Designing a nanobody against malonate decarboxylase subunit gamma

A histidine sits on one helix of our target, the biotin-independent malonate decarboxylase subunit gamma. Its ring can both pack against other side chains and form hydrogen bonds, and around it lie leucines, alanines and a few polar or charged residues. All structures and binding effects here are computed estimates, untested by experiment.

The target sequence: MSLPLRSLLDALFPRGHDVAVEDSVLTGTASTDDGEVTVIGTADKLEVGVDHALALAETVLASTAAHPHRPIVMLVDTAGQRLARRDELLGINGCFAHLAQTLDLARRRGARLVTLGYGESVSGGCG

The starting nanobody: DVQLQASGGGSVQAGGSLRLSCVASQNVSDFDLVGWYRQVPGSQRERVALIFLGEIHYAGSVEGRFTISRDNAKNSIYLQMNNLKPEDSAVYYCRAFETQTYWGQGTQVTVSS

The predicted pose of the binder on its target:
């Protein structure tokens, strides 16, 4: 995990986090004032492929099965001059469609989704 | 405990066909993801074909040549492999995922030029 990404996670989750980065995909959990959250995300300006989207979706499915109401925080690398927009984050290609279906299923089962863009600045969203 | 039994591997000349089968010990409709991976010695397991939440995904190297399907009545997942190439030689593993992953024992595919 890069030093800037670790610093961001420490700042976002000062109560603690256990987030791993593999192949520029973030998965794990964090502690907040309101309880535990599931963390998923991307790093290193990742161009998301099928295997990346599947790893994210599998984490969401496992979180929903074990903890139906646990919030899911998605961190998206928006480094550079890119603006953090929902349509840019979810894309139209097939691998994002499956992730979107999985996130929608989690929401229907009671999970709350928060999407945050990071890079040159951190911004928050609520789903 | 879920058991997956893979079969159908063998040796074939380039341009030939094989059909892999994977029989599950429970309904395959219970899984959110079913599919096939392959591994050559010294490399990580790589995706070949998956059915995930009803959508089919292929690795680019096999698209147009391989077809994944499932038969819920027989609790089976299939991989029809056509126009086989030497680079398709590998051990093929079936996978099923609900809250955790289950792997089959693998079946060897060898394609000679």
């Amino acid at each position: 995990m890069s030093l800037p990404l670790r610093s961001l996670l420490d700042a976002l989750f000062p109560r603690g986090h256990d987030v791993a980065v593999e192949d520029s995909v973030l998965t794990g959990t964090a502690s907040t004032d309101d309880g535990e959250v599931t963390v998923i995300g991307t790093a290193d300006k990742l161009e998301v492929g099928v295997d990346h989207a599947l790893a994210l979706a599998e984490t969401v499915l496992a979180s929903t099965a074990a903890h139906p109401h646990r919030p899911i925080v998605m961190l998206v690398d928006t480094a550079g001059q890119r603006l953090a927009r929902r349509d840019e984050l979810l894309g139209i290609n097939g691998c994002f469609a499956h992730l979107a279906q999985t996130l929608d299923l989690a929401r229907r089962r009671g999970a709350r989704l928060v999407t945050l863009g990071y890079g040159e600045s951190v911004s928050g969203g609520c789903g | 405990d879920v058991q997956l039994q893979a079969s159908g591997g063998g040796s074939v000349q380039a341009g030939g066909s094989l059909r892999l089968s994977c029989v599950a010990s429970q309904n395959v409709s219970d899984f959110d993801l079913v599919g096939w991976y392959r591994q050559v010695p010294g490399s990580q397991r790589e995706r070949v074909a998956l059915i995930f939440l009803g959508e089919i995904h292929y690795a680019g190297s096999v698209e147009g040549r391989f077809t994944i399907s499932r038969d819920n009545a027989k609790n089976s997942i299939y991989l029809q492999m056509n126009n086989l190439k030497p680079e398709d030689s590998a051990v093929y593993y079936c996978r099923a995922f609900e809250t955790q992953t289950y792997w089959g024992q693998g079946t060897q595919v060898t394609v000679s030029s």

Numbering runs sequentially along each chain and follows no antibody scheme. Each candidate makes substitutions in the template, our best nanobody so far, and replaces it only if predicted to bind better.

Is binding lost with F97→E in CDR3? Yes, predicted binding declines. An aromatic ring gives way to a negative charge, but neither the starting nanobody nor this candidate can be placed reliably on the target, so contacts cannot tell us why.

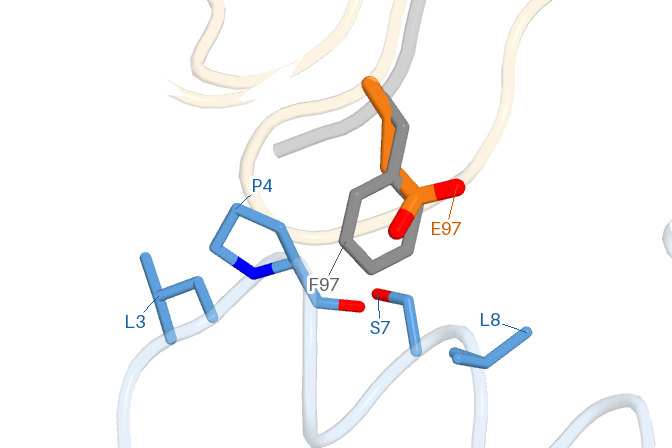
F97→E near target L3, P4, S7 and L8, with the old binder laid onto the new pose, the old side chain gray, the new one orange and target residues blue. These views use one predicted model apiece and draw its polar contacts as dashes; the discussion ignores those that don't recur across predictions.

Would a candidate with F52→K in CDR2 be preferred over the template? No, the template is expected to bind better. Lysine puts a flexible, charged chain where a flat hydrophobic ring was. That may remove a useful packing surface, though we have no dependable pose in which to check.

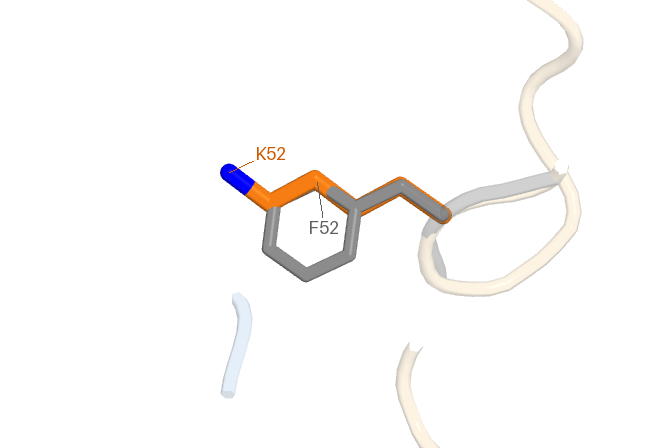
F52→K with the old binder laid onto the new pose and no target residue close enough to draw.

Do L53→Y and E55→D in CDR2, with T99→V in CDR3, cost us anything? Yes, modeled binding weakens. Together they add a ring, shorten an acid and swap a hydroxyl for a methyl group. With the complex still uncertain, we cannot say which is responsible, and the starting nanobody remains our template.

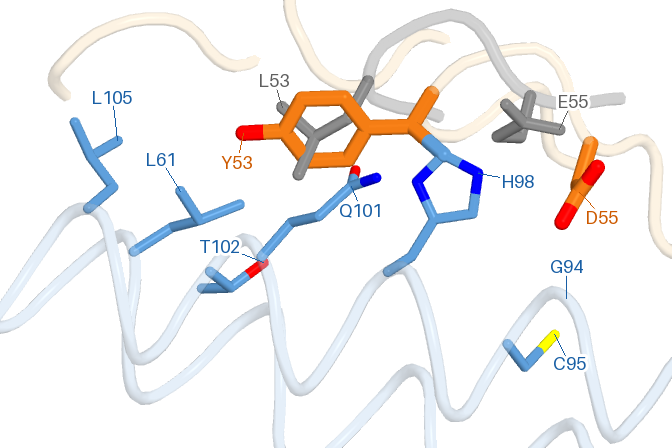
L53→Y and E55→D with target residues including H98, Q101 and T102.

What do L50→V and L53→F, both in CDR2, do to binding strength? It is predicted to increase. We now have a credible pose, in which the nanobody's F53 rests against target H98 while its V50 makes no consistent contact. Ring against ring is a plausible source of the gain, although the smaller residue at position 50 could also help. We carry both substitutions forward.

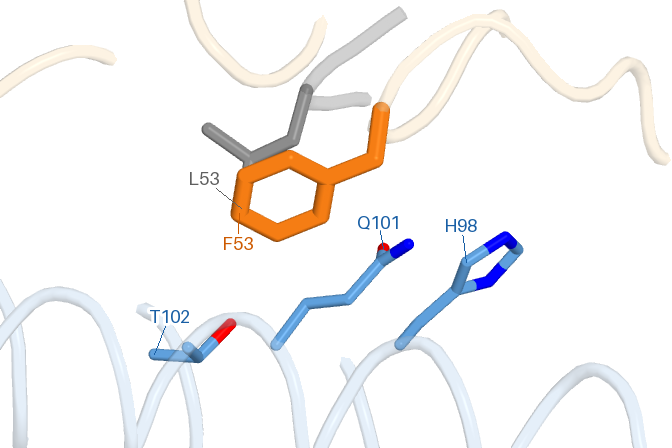
L53→F beside target H98, Q101 and T102.

With F52→V and F97→K, does the nanobody still hold on as well? No, its predicted hold is far weaker. In the template, F52 lies against target L54 and H98, and F97 against target E58 and L61. The candidate has no trustworthy placement. You might expect lysine to pair with the target's E58, but any such attraction apparently cannot make up for losing two broad rings.

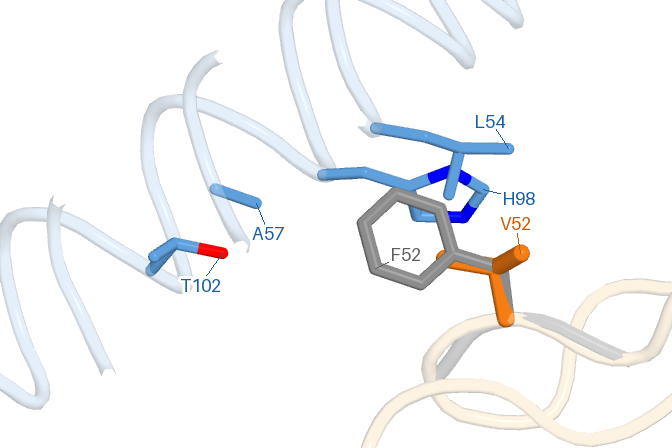
F52→V laid onto the template's pose, with target L54, A57, H98 and T102.

Suppose we swap in D32→Y and L33→V in CDR1, along with F53→Y. Would that be an upgrade? Yes, a predicted upgrade. Where D32 only grazes target L61, Y32 packs against both L61 and L105. V33 keeps the contact that leucine had with target L54. Y53 stays on target H98, reaches Q101 and adds a hydrogen bond to T102.

A ring probably suits two leucines better than a carboxylate does, and tyrosine at position 53 offers a hydroxyl that phenylalanine lacks. We cannot divide the credit, and all three substitutions join the template.

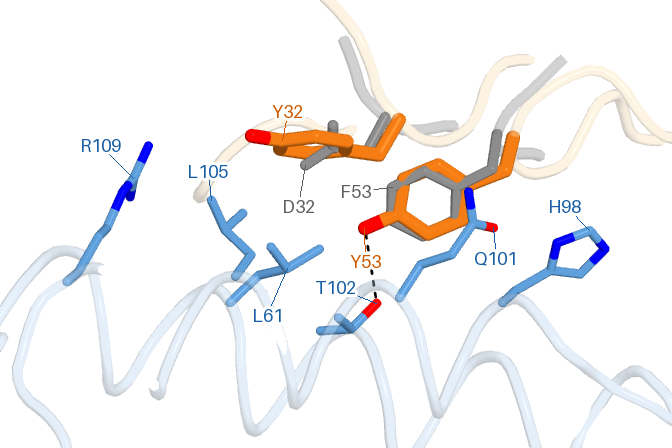
F53→Y and D32→Y among target L61, H98, Q101, T102, L105 and R109.

Is binding lost with F52→L? No, it is predicted to be roughly preserved, although the pose shifts. F52 packs against target A53, L54, A57 and H98, with a backbone hydrogen bond to H98, whereas L52 meets G94, C95 and H98. The nanobody's V33 moves from target L54 to H98, its Y32 leaves target L61, and its Y53 loses the bond to target T102. New packing by Y53 on target A97 and by E55 on target N93 may compensate. The template keeps F52.

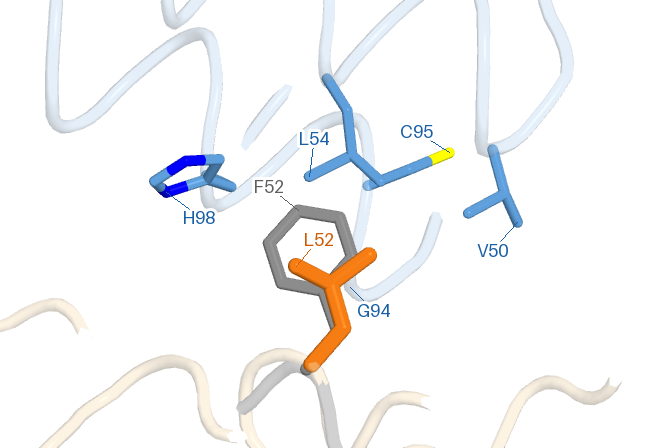
F52→L with the old binder laid onto the new pose, near target L54, G94, C95 and H98.

Would V33→G with Y53→L be preferred for engaging the target? No, the template binds better in the model. Glycine has no side chain to rest on target L54. L53 still packs against target H98 and Q101 and makes a backbone hydrogen bond to Q101, but the bond to T102 is gone. The nanobody's E55 also lets go of target H98, and its F97 of target L61. Fresh packing elsewhere, including F52 on target L61, seems too little to repay these losses.

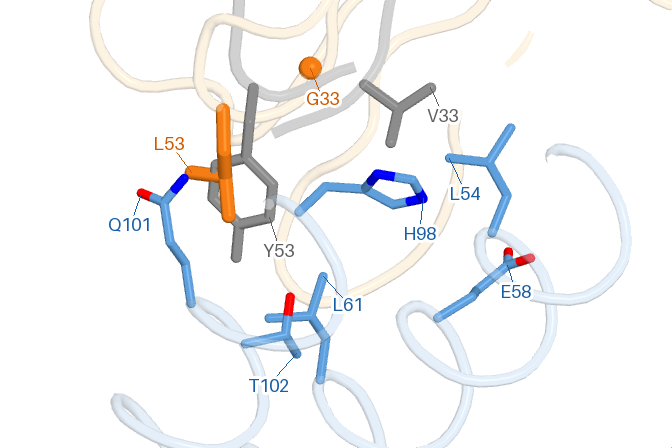
Y53→L and V33→G with target residues including L54, H98, Q101 and T102.

Does R95→L in CDR3 cost us anything? Yes, a great deal of predicted binding. R95 forms a salt bridge with target E58, which leucine cannot do, and the candidate finds no convincing pose. Because this substitution comes alone, we can assign the loss to position 95, most likely to the missing charge pair.

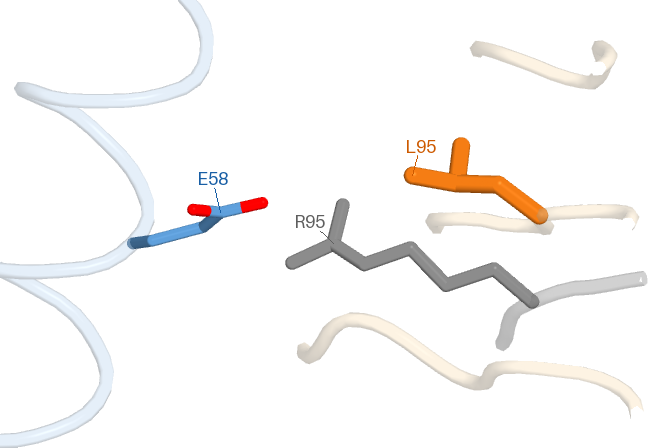
R95→L beside target E58.

How do Y32→L, F52→H and F97→Y affect binding strength? The computed strength falls sharply, and the nanobody's placement becomes uncertain. All three original rings touch target leucines: Y32 meets L61 and L105, F52 meets L54, and F97 meets L61. Removing one ring and making the others more polar may suit this greasy surface poorly, but none of the substitutions can be blamed individually.

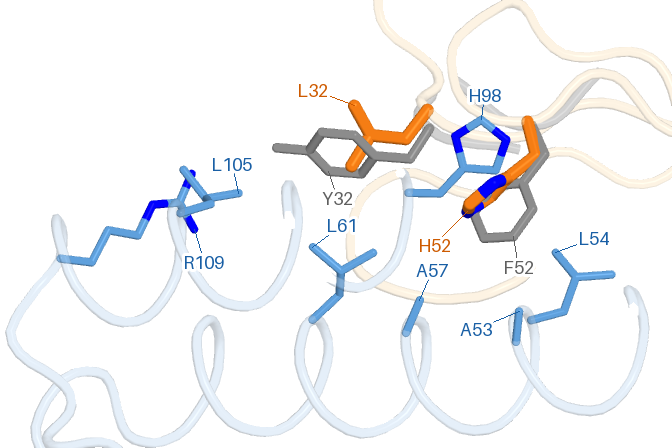
F52→H and Y32→L laid onto the template's pose, with target residues including L54, L61, H98 and L105.

Does a candidate with F52→D and E55→Q hold on as well as the template? No, it is expected to hold less well. In a shifted pose, D52 leaves the target's A53, L54 and A57, packs against A97 and hydrogen-bonds to the backbone of A97 and H98. Q55 merely brushes target C95, where E55 packed and bonded with H98. The nanobody's V33 and F97 now reach target H98, but its Y53 loses both H98 and the bond to T102. The new polar contacts appear to be a poor trade for the old fit.

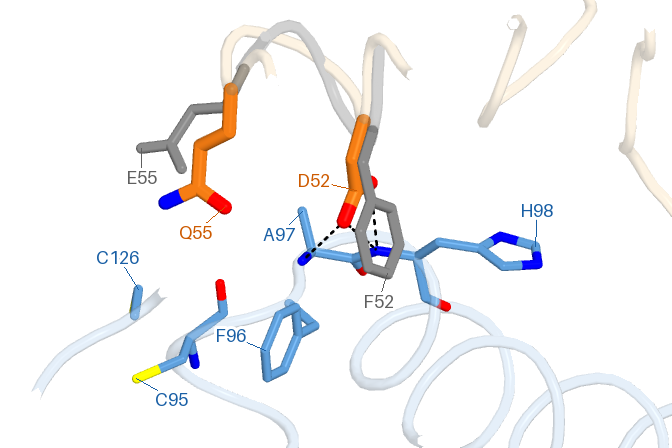
F52→D and E55→Q with the old binder laid onto the new pose, near target C95, F96, A97 and H98.

Suppose we bring in F97→K and T99→F. Is that an upgrade? No, it is a large predicted downgrade, with no reliable pose. In the template, F97 covers target E58 and L61 while T99 sits against target A65. Lysine may replace the ring's packing badly, phenylalanine may be too bulky beside that alanine, or both.

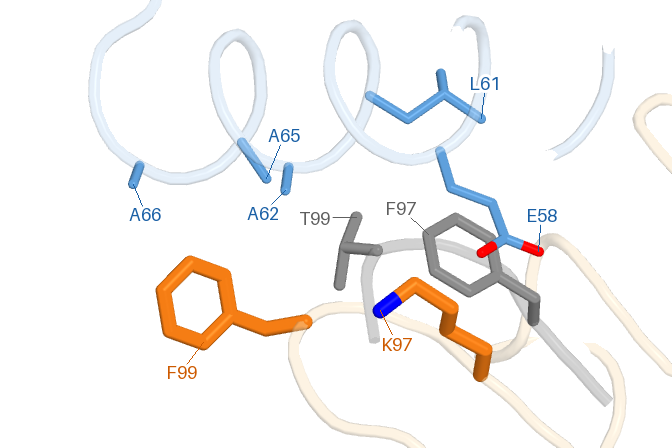
T99→F and F97→K along target E58, L61, A62, A65 and A66.

Is binding lost with V50→I in the nanobody? No, the model shows a gain. Like valine, isoleucine only skims the target's V50 and L54, so its own contacts do not explain the result. Elsewhere, Y32 gains a hydrogen bond to target R109 and E55 loses its bond to target H98. Perhaps the extra carbon subtly changes how the loops sit. I50 enters the template.

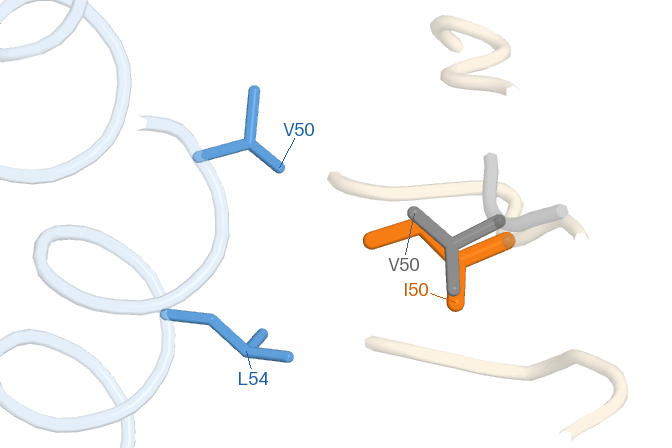
The nanobody's V50→I near target V50 and L54.

Would F52→L with E55→D be preferred over this template? No, the template is predicted to bind far better. The pose shifts, and L52 touches target C95 and H98 while abandoning A53, L54 and A57. Position 55 trades packing on target H98 for a faint contact with G94. Y32 loses target L105 and R109, and Y53 its bond to target T102. Recall that F52→L alone was about neutral on an earlier template, so the damage may depend on its pairing with D55 or I50.

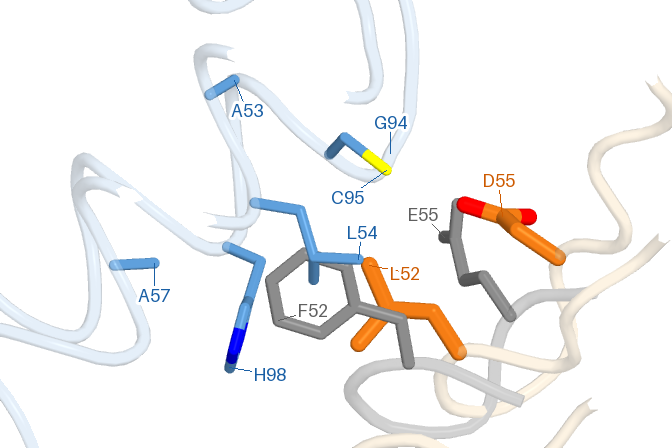
F52→L and E55→D with target A53, L54, A57, G94, C95 and H98.

Does T99→V by itself cost us anything? Yes, predicted binding drops steeply. T99 packs against target A65, and valine is nearly the same shape, yet the candidate has no well-defined pose. That points to the threonine hydroxyl, perhaps through loop shape or solvation, but the packing contact alone does not explain so large an effect.

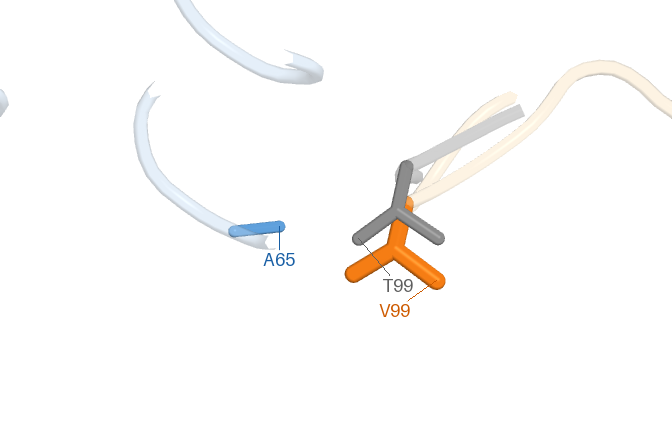
T99→V laid onto the template's pose beside target A65.

What is the impact of E55→D together with T101→V in CDR3? Modeled binding strength increases. D55 packs against target H98 as glutamate did, and V101, like threonine, only just reaches target E58. These contacts offer no clear reason for the gain and cannot separate the two substitutions. Both go into the template. Notice that E55→D also appeared in two losing candidates: a group's outcome is no verdict on each member.

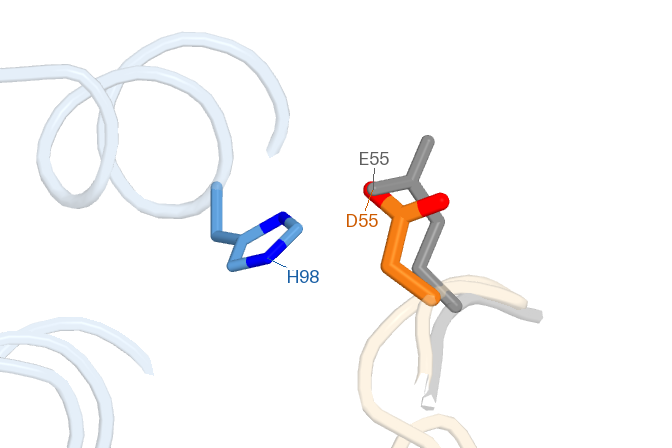
E55→D beside target H98.

With D55→S and H57→W in CDR2, does the nanobody hold on as well as before? No, it is predicted to hold much less well, and we can no longer place it with confidence. In the template, D55 lies against target H98, while H57 hydrogen-bonds to that histidine and packs against target V50. Tryptophan may be too large to keep this geometry, and serine's loss of size and charge may contribute.

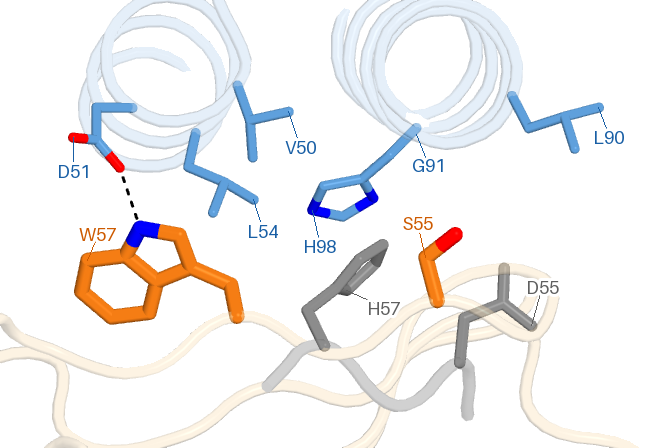
H57→W and D55→S with target residues including V50, D51, L54 and H98.

Suppose we move a hydroxyl between neighboring rings, with F52→Y and Y53→F. Would that be an upgrade? No, the prediction is a downgrade. Y52 keeps target L54, A57 and H98 but loses A53. F53 keeps only target H98, giving up Q101 and T102 along with the hydrogen bond. D55 gains a bond to target H98, while Y32 slips off target L105. The hydroxyl seems better placed near the target's threonine than among its alanines and leucine.

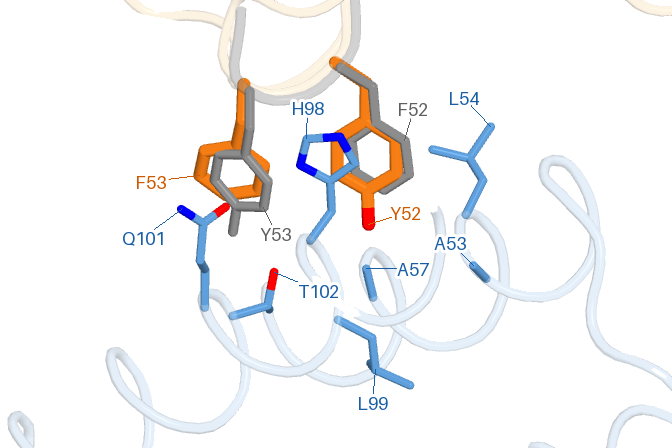
F52→Y and Y53→F with target residues including A53, L54, H98 and T102.

Our best design therefore carries D32→Y, L33→V, L50→I, L53→Y, E55→D and T101→V. It is predicted to bind far better than the start, with a confidently modeled interface.

Its sequence: DVQLQASGGGSVQAGGSLRLSCVASQNVSDFYVVGWYRQVPGSQRERVAIIFYGDIHYAGSVEGRFTISRDNAKNSIYLQMNNLKPEDSAVYYCRAFETQVYWGQGTQVTVSS

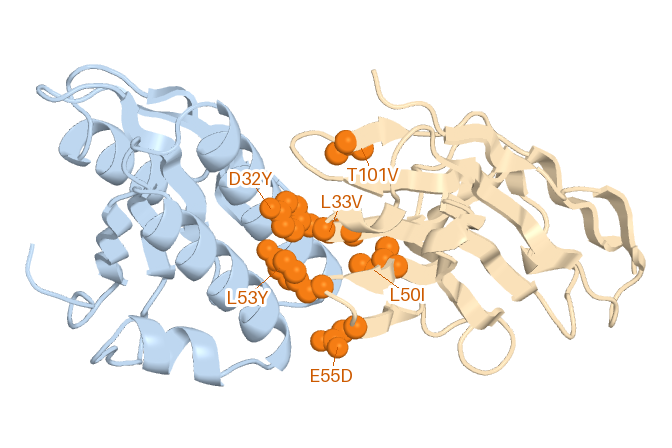
The whole final complex, with the target pale blue, the nanobody pale orange and side chains that differ from the start as orange spheres.

So what does this target want from a binder? The predictions favor surrounding target H98 with CDR2: phenylalanine at 52 that also covers target A53, L54 and A57, tyrosine at 53 to bond with target T102, an acidic residue at 55, and histidine at 57 as a hydrogen-bond partner. In CDR1 they favor tyrosine at 32 across target L61, L105 and R109, and a small hydrophobic side chain at 33 on target L54. In CDR3 they favor arginine at 95 opposite target E58, phenylalanine at 97 on target E58 and L61, and threonine at 99 by target A65. Isoleucine is preferred to valine at nanobody position 50. Framework R47 adds a salt bridge to target D51, though no candidate tests it.

The predictions argue most directly against charge at 52, leucine at 95, glutamate at 97 and valine at 99. Less directly, because those substitutions came in groups, they warn against stripping the aromatic rings from the interface or adding bulk at 57 and 99.